The target is a prophage protein from Lactococcus, or possibly one domain of it. The binding site is mostly helical, with a few loop residues, and mixes hydrophobic and charged side chains. The binder is a 119-residue nanobody.

Target sequence: MEQKELINFFIKEIENLGYDIQFIPMSNKVIINTHTLQCAINPSLVTPFSLAHDLHHALNKDDCRLRQCDTVSQHESRANIGAILTFWELWLDNDGDYEHFDLFCDVTGCPYEQSWMVVKSKYDEYYNTAI

Starting nanobody: QVQLVESGGGLVQPGGSLRLSCAASGFTLGLKSTYWVRQAPGKGPEWLSHMKSVSGTTKYTDSVKGRFTISRDNAKNTLYLQMNSLKPDDTAVYYCVARRRAVPVEYYWGQGTQVTVSS

Structure prediction before any mutation:
């Protein structure tokens, strides 16, 4: 599971939702606008995690037009957790395990501490026969 | 809420071709390993082809290599099996399969579509 391959996959998924992709040197890794369907990507900073985070926003239609909006912190936390879970299942599908967790974070760009809290909880639940 | 729905099966003469489709809902096909599996009457299941998640790298069993082609359209969330040079021995129920979990290994199965190769 290579970082470049993951980046290309998620860019195509965003395009498939109708977004226009632009590669722009900027301070942010990815900026997505769900109303204008525009996605700006810094090709030097982008990670699979940053793309999947914004794809999660797009898929959940984080859009106030027709329903109550989440708070900004809930919105970002939900997107982060969603991206981490997506990458963890993909990691396991490609013969990864939690013993190479540093490599998982390096490949995906997932934030180490939040990812460990999510993964550890799911791993403990799955292997609950140990205690 | 997860579904795999196969279509495109039917009766075909030897040497003919068919294209099977598998429409997926409730998950993203490109993020899962996917397979075509067939089961002929009185025989066990035969895992014909595999398409890896993300990369789409393909593998085939020897009995269909060169005649069958697995492909995926991520925009339509659909998996395909192009079957050429069909033989009577290809008569079976064909299943679309996606790996639900790697640990423990679990699969989603479609209901299957019948392919009959007969004069």
């Amino acid at each position: 599971m290579e970082q470049k391959e993951l980046i290309n996959f998620f860019i195509k998924e965003i395009e498939n939702l109708g977004y226009d992709i632009q590669f722009i040197p900027m301070s942010n890794k990815v900026i997505i606008n769900t109303h204008t369907l525009q996605c700006a990507i810094n090709p030097s900073l982008v990670t699979p995690f940053s793309l999947a985070h914004d794809l999660h926003h797009a898929l959940n239609k984080d859009d106030c037009r027709l329903r109550q909006c989440d708070t900004v912190s809930q919105h970002e936390s939900r997107a982060n957790i969603g991206a981490i879970l997506t990458f963890w299942e993909l990691w396991l599908d490609n013969d990864g395990d939690y013993e190479h967790f540093d490599l998982f974070c390096d490949v995906t760009g997932c934030p180490y501490e939040q990812s460990w809290m999510v993964v550890k909880s799911k791993y403990d639940e799955y292997y609950n026969t140990a205690i | 809420q997860v579904q795999l729905v196969e279509s495109g099966g039917g009766l075909v003469q030897p040497g003919g071709s068919l294209r099977l489709s598998c429409a997926a809902s409730g998950f993203t096909l490109g993020l899962k390993s996917t397979y075509w599996v067939r089961q002929a009457p009185g025989k066990g299941p035969e895992w014909l082809s595999h398409m890896k998640s993300v990369s789409g790298t393909t593998k085939y069993t020897d009995s269909v290599k060169g005649r069958f082609t697995i492909s995926r359209d991520n925009a339509k969330n659909t998996l395909y099996l192009q079957m050429n040079s069909l033989k009577p021995d290809d008569t079976a129920v064909y299943y679309c399969v996606a790996r639900r979990r790697a640990v423990p290994v679990e699969y989603y199965w479609g209901q299957g579509t019948q392919v009959t190769v007969s004069s």

All structures and binding effects here are computed, and none has been checked by experiment. Residues are numbered sequentially along each chain, not by an antibody scheme.

At the start, the nanobody's L31 (CDR1) and V54 (CDR2) lie against the target's F9 and L90. Its S33, S53 and R99 form polar contacts with target D93, while the CDR3 tip reaches target L92 and Y126. Every swap below is in the nanobody, and the partners it touches belong to the target. The baseline is the best design so far.

## Positions 28 and 54

What happens with T28→R and V54→F? In CDR1, T28 only grazes E13; in CDR2, V54 rests on E5, L6, F9 and L90.

Predicted binding is greatly improved, and this variant becomes the baseline. R28 forms a salt bridge with E13 and lies along L17 and L59. F54 covers M1, E5, L6, F9 and N94. Charge pairing and fuller burial probably help, though their shares cannot be separated here.

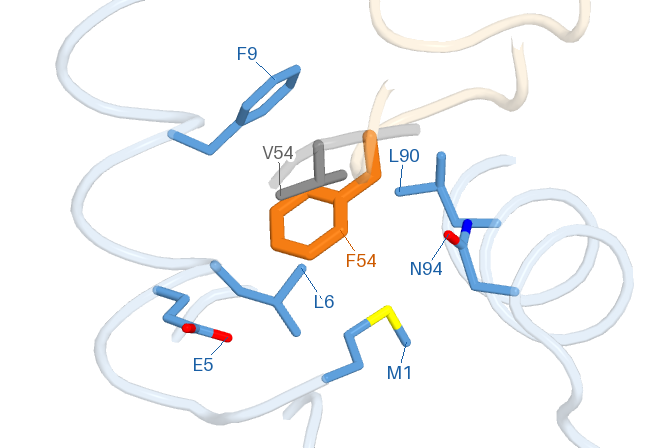
V54→F beside target M1, L6 and F9, with the old side chain gray, the new one orange and target residues blue. Dashes in these pictures mark polar contacts in a single prediction; the text follows the consensus of the predictions, so the two can differ.

## Positions 31 and 54

How do L31→I and F54→M fare? L31 touches F9, F10, T86 and L90, while F54 spans M1, E5, L6, F9 and N94.

The variant is predicted to bind much worse. I31 loses L90, M54 reaches only L6, F9 and L90, and two CDR2 hydrogen bonds to N94 disappear. Both replacements are hydrophobic, so shape seems to matter too.

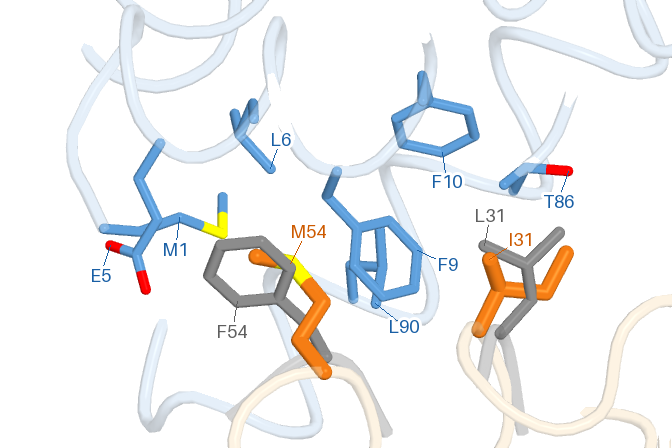
F54→M and L31→I near target L6, F9, F10 and L90.

## Across CDR1 and CDR2

What follows from R28→K, L31→I, K52→R and S53→A? R28 pairs with E13, L31 sits on the F9/F10 patch, K52 pairs with D95, and S53 hydrogen-bonds to D93 and N94.

Predicted affinity is far lower, and no reliable pose emerges. Losing the serine hydroxyl could contribute, but no single swap can be blamed.

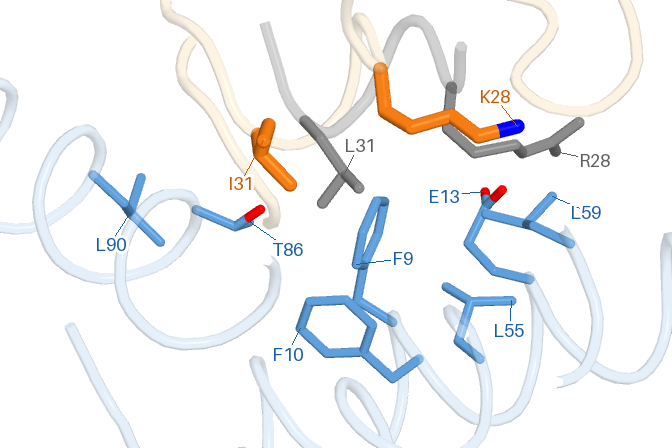
L31→I and R28→K near target F9, F10, E13 and L59.

## Position 31

What does L31→F do alone, where leucine meets F9, F10, T86 and L90?

The predicted effect is positive, and F31 joins the baseline. The ring keeps those partners and adds E13, plausibly filling more of this aromatic patch. Elsewhere, the nanobody's K32 and R101 gain polar contacts with E89, while its R28 leaves L17 and L59.

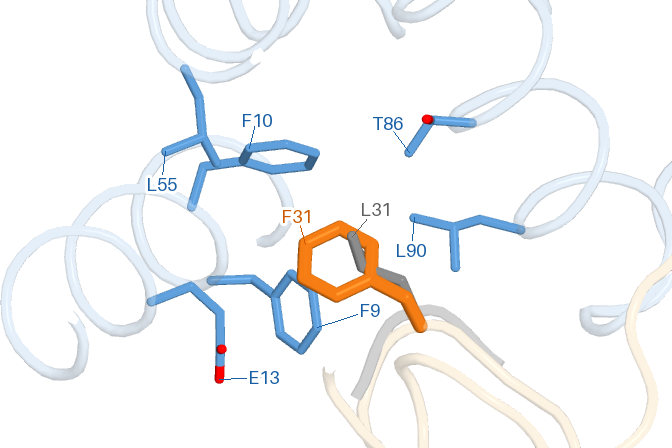
L31→F among target F9, F10, E13, T86 and L90.

## Position 54

What if F54→A replaces the ring that touches M1, E5, L6, F9 and N94?

Predicted binding is sharply reduced. A54 reaches only F9, the pose shifts, and the salt bridge from K32 to target E89 breaks. This lone swap suggests that the ring's broad contact helps seat the nanobody.

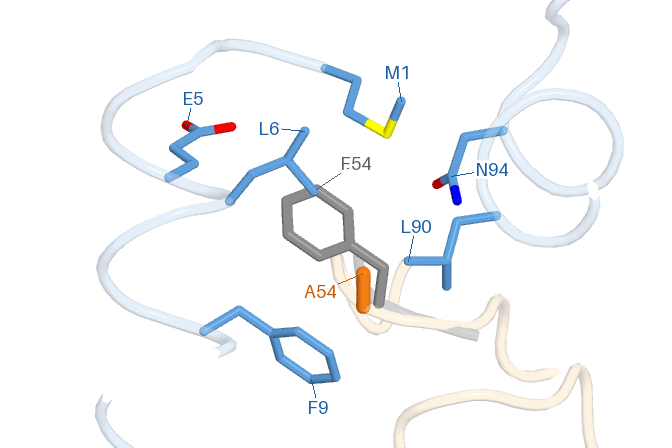
F54→A beside target M1, E5, L6, F9 and N94.

## Across three loops

How does the set G30→P, K32→R, F54→I and R101→L perform? G30 brushes F9 and L90, K32 pairs with E89, and F54 covers the target's N-terminal patch. R101, in CDR3, contacts E89 and L92 and pairs with D93.

The predicted effect is strongly negative, with no dependable pose. Removing both the ring and a charge facing acidic residues is a plausible cause.

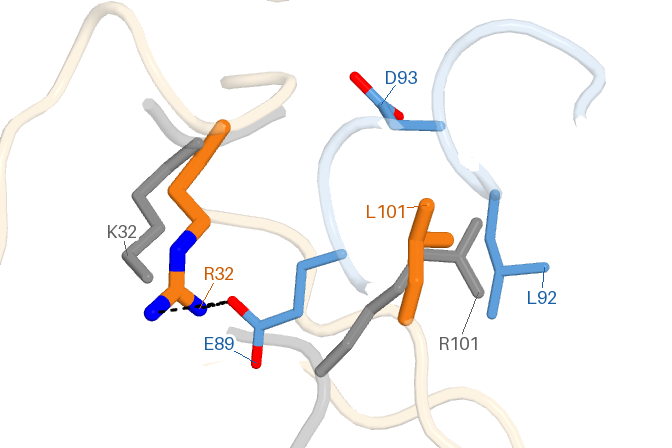
R101→L and K32→R near target E89, L92 and D93.

## Position 52

What comes of K52→N, where lysine forms a salt bridge with D95?

Predicted affinity drops steeply. N52 merely skims D93, and the nanobody's K32 and R101 lose contacts with E89. Asparagine is shorter and neutral, so it probably cannot replace lysine's link to the acidic loop.

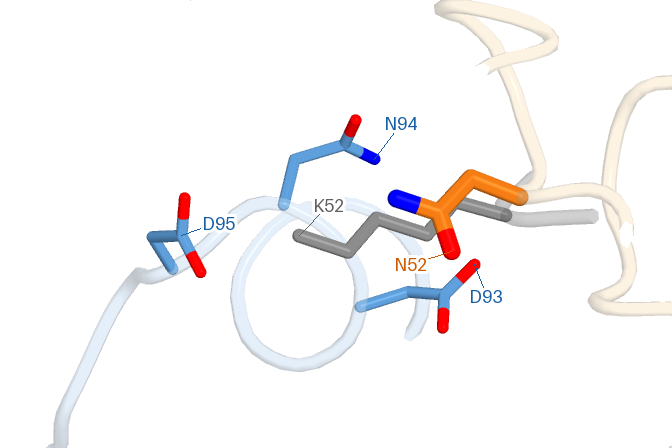
K52→N beside target D93, N94 and D95.

## CDR1 and the CDR3 tip

What about G30→P, F31→L, A102→R and V103→L? G30 hardly meets F9 and L90, while F31 touches both, plus F10, E13 and T86. A102 grazes K122, and V103 rests on it.

This variant is predicted to bind better, and all four swaps enter the baseline. P30 lies on F9 and E13, while L31 keeps F9, F10 and T86. R102 leans on L85 and pairs with E89, and L103 spans K122, Y123 and Y126. These gains may outweigh giving up the ring at 31, but none is isolated.

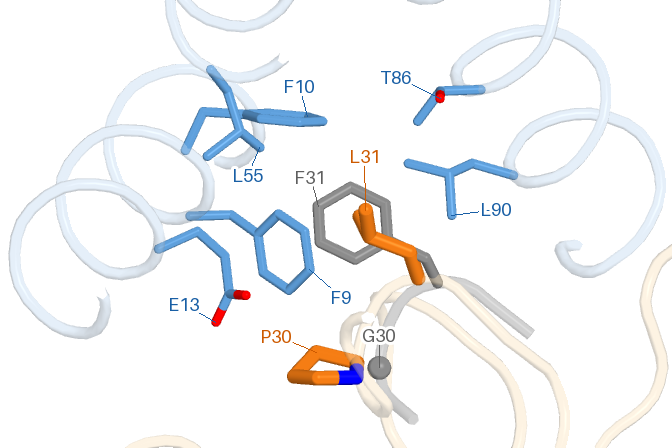
F31→L and G30→P near target F9, F10, E13 and T86.

## Positions 30, 53, 55 and 99

How do P30→T, S53→T, S55→Y and R99→K compare? P30 touches F9 and E13, S53 bonds to D93 and N94, S55 bonds to N94, and R99 pairs with D93.

Predicted binding is much reduced. T30 adds a hydrogen bond to E13, T53 still bonds to D93 and N94, and Y55 bonds to M1 and E5. However, K99 loses D93 and the nanobody's K52 loses D95. The new bonds apparently do not make up for the lost salt bridges.

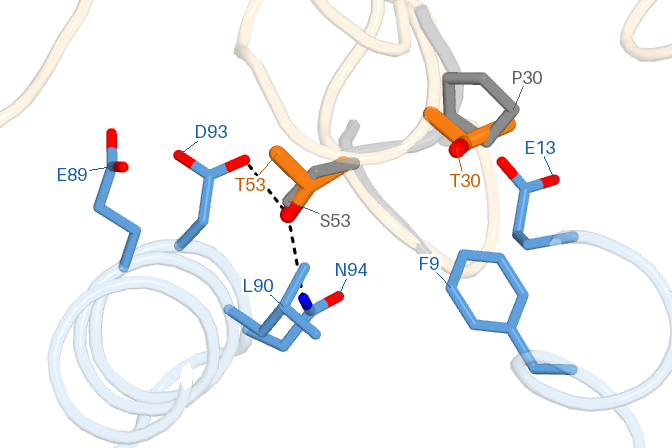
S53→T and P30→T near target F9, E13, D93 and N94.

## Positions 31 and 102

What is the effect of L31→Y with R102→V? L31 contacts F9, F10 and T86; R102 touches L85 and pairs with E89.

Predicted affinity is lower. Y31 keeps leucine's partners and hydrogen-bonds to E13. V102 meets W88 and E89 but carries no charge, and the nanobody's K32 also loses its E89 salt bridge. Weaker charge pairing may explain the decline.

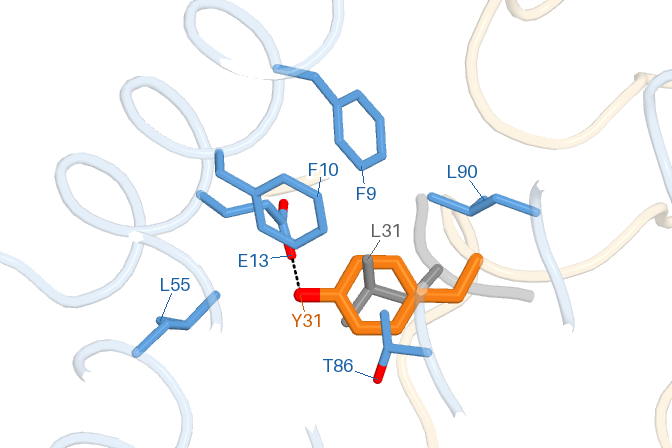
L31→Y among target F9, F10, E13 and T86.

## Positions 30, 32, 54 and 103

Where do P30→G, K32→Y, F54→V and L103→K lead? P30 rests on F9 and E13, K32 pairs with E89, F54 covers the N-terminal patch, and L103 touches K122, Y123 and Y126.

The design is predicted to bind far worse. G30 and Y32 make only glancing contact, V54 keeps just F9 and L90, and K103 trades the tyrosines for E125. Thinner packing across all three loops is a likely reason.

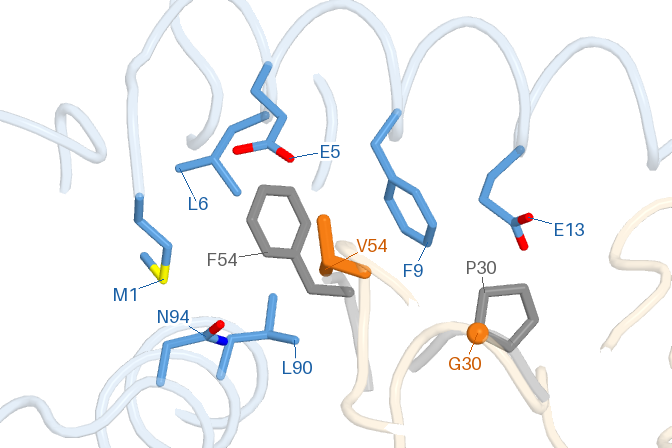
F54→V and P30→G near target L6, F9, E13 and L90.

## Positions 28, 30, 103 and 105

What do R28→T, P30→G, L103→S and V105→N bring? R28 pairs with E13 and touches L59, P30 meets F9 and E13, and L103 lies on K122, Y123 and Y126. V105 has no consistent partner.

The predicted effect is large and negative. T28 touches E13 without a salt bridge, G30 and S103 scarcely reach the target, and N105 remains unengaged. The shorter side chains probably give up too much contact.

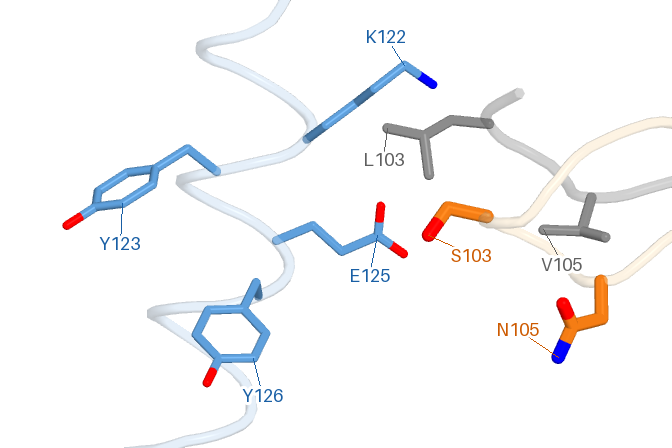
L103→S and V105→N with target K122, Y123, E125 and Y126.

## Positions 30, 31, 32 and 55

How does the nanobody respond to P30→N, L31→K, K32→R and S55→R? P30 and L31 share F9, K32 pairs with E89, and S55 bonds to N94.

Predicted binding is heavily reduced, and the placement is uncertain. Burying a lysine against F9 and F10 could be costly, though no contacts are available to confirm this.

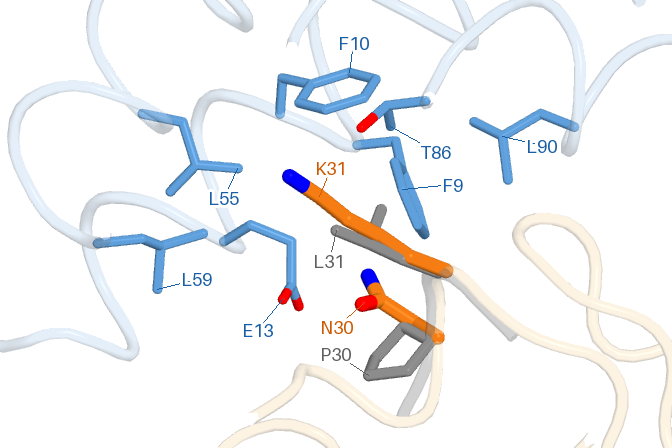
L31→K and P30→N near target F9, F10 and E13, with the variant laid onto the earlier design's pose.

## Positions 100 and 102

What changes with R100→K and R102→N? R100 only brushes E89, whereas R102 pairs with it and touches L85.

This variant is predicted to bind worse. K100 finds no stable partner, and N102 hydrogen-bonds to E89 and touches L92. As in the V102 variant, both 102 and K32 lose their E89 salt bridges, which suggests a preference for positive charge here.

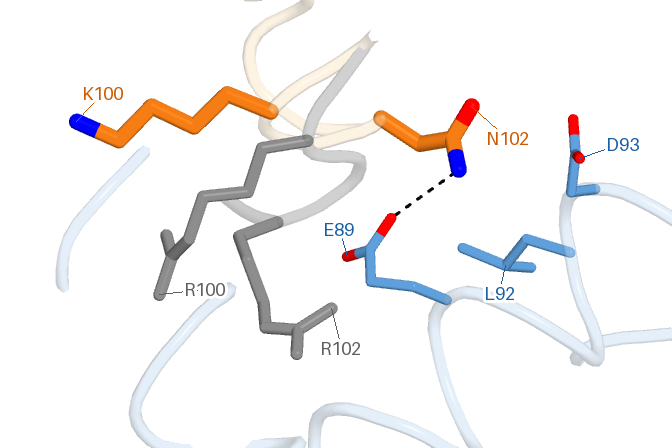
R102→N and R100→K near target E89, L92 and D93, with the old binder laid onto the new pose.

## Positions 30, 54, 100 and 101

What results from P30→F, F54→L, R100→Y and R101→I? P30 and F54 both touch F9, R100 skims E89, and R101 engages E89, L92 and D93.

Predicted affinity falls greatly, and the model settles on no trustworthy pose. Losing F54's ring and R101's charge together may again be responsible.

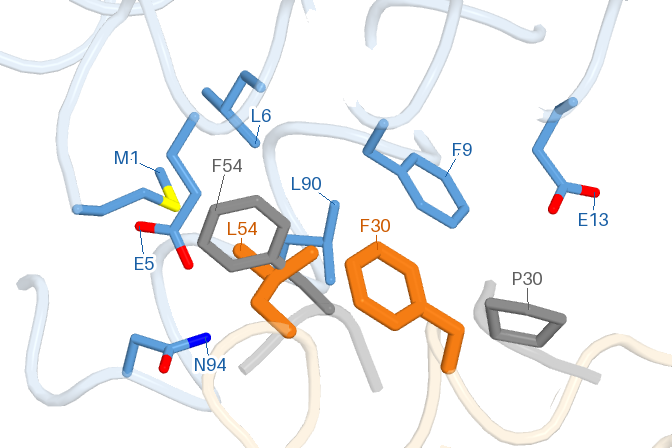
F54→L and P30→F near target L6, F9, E13 and L90.

## Positions 28, 30, 55 and 102

How do R28→F, P30→N, S55→Y and R102→N work together? R28 pairs with E13, P30 touches F9 and E13, S55 bonds to N94, and R102 pairs with E89.

The predicted effect is strongly negative, and the docking is too uncertain to read. Removing two arginines that face glutamates is one possible explanation.

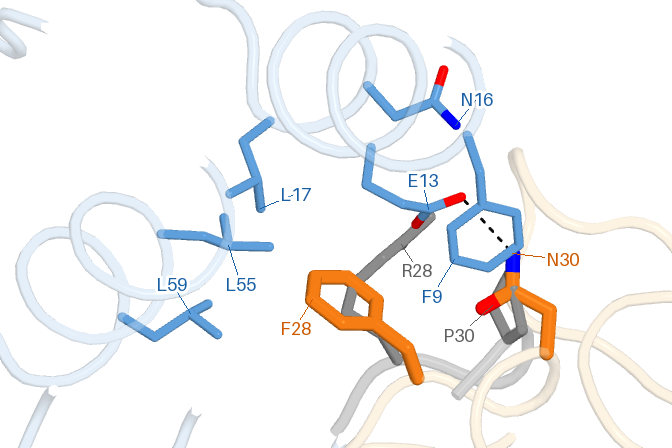
R28→F and P30→N near target F9, E13, L17 and L59.

## What this target wants

The best design carries T28→R, G30→P, V54→F, A102→R and V103→L. It has a confidently modeled interface and is predicted to bind far better than the start.

Final nanobody: QVQLVESGGGLVQPGGSLRLSCAASGFRLPLKSTYWVRQAPGKGPEWLSHMKSFSGTTKYTDSVKGRFTISRDNAKNTLYLQMNSLKPDDTAVYYCVARRRRLPVEYYWGQGTQVTVSS

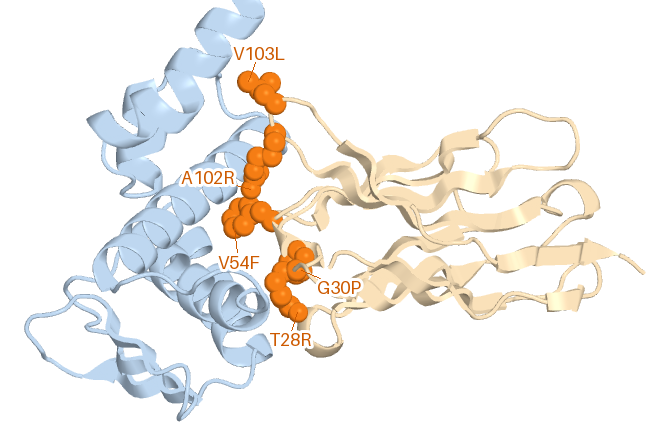
The whole final complex, with the target pale blue, the binder pale orange and side chains that differ from the start as orange spheres.

The predictions favor hydrophobic cover around target F9: phenylalanine at nanobody position 54, and leucine or phenylalanine at 31. The best design adds proline at 30, and leucine at 103 against target Y123 and Y126.

They also favor long, positive side chains facing the target's acids. The nanobody's R28 meets E13, K32 and R102 meet E89, R99 and R101 meet D93, and K52 meets D95. Its small serines at 33, 53 and 55 supply hydrogen bonds to D93 or N94.

Single swaps give the firmest evidence, at 31, 52 and 54; the other preferences rest on grouped swaps or modeled contacts. The predictions argue against shrinking F54, neutralizing K52, or trading salt bridges for neutral hydrogen bonds.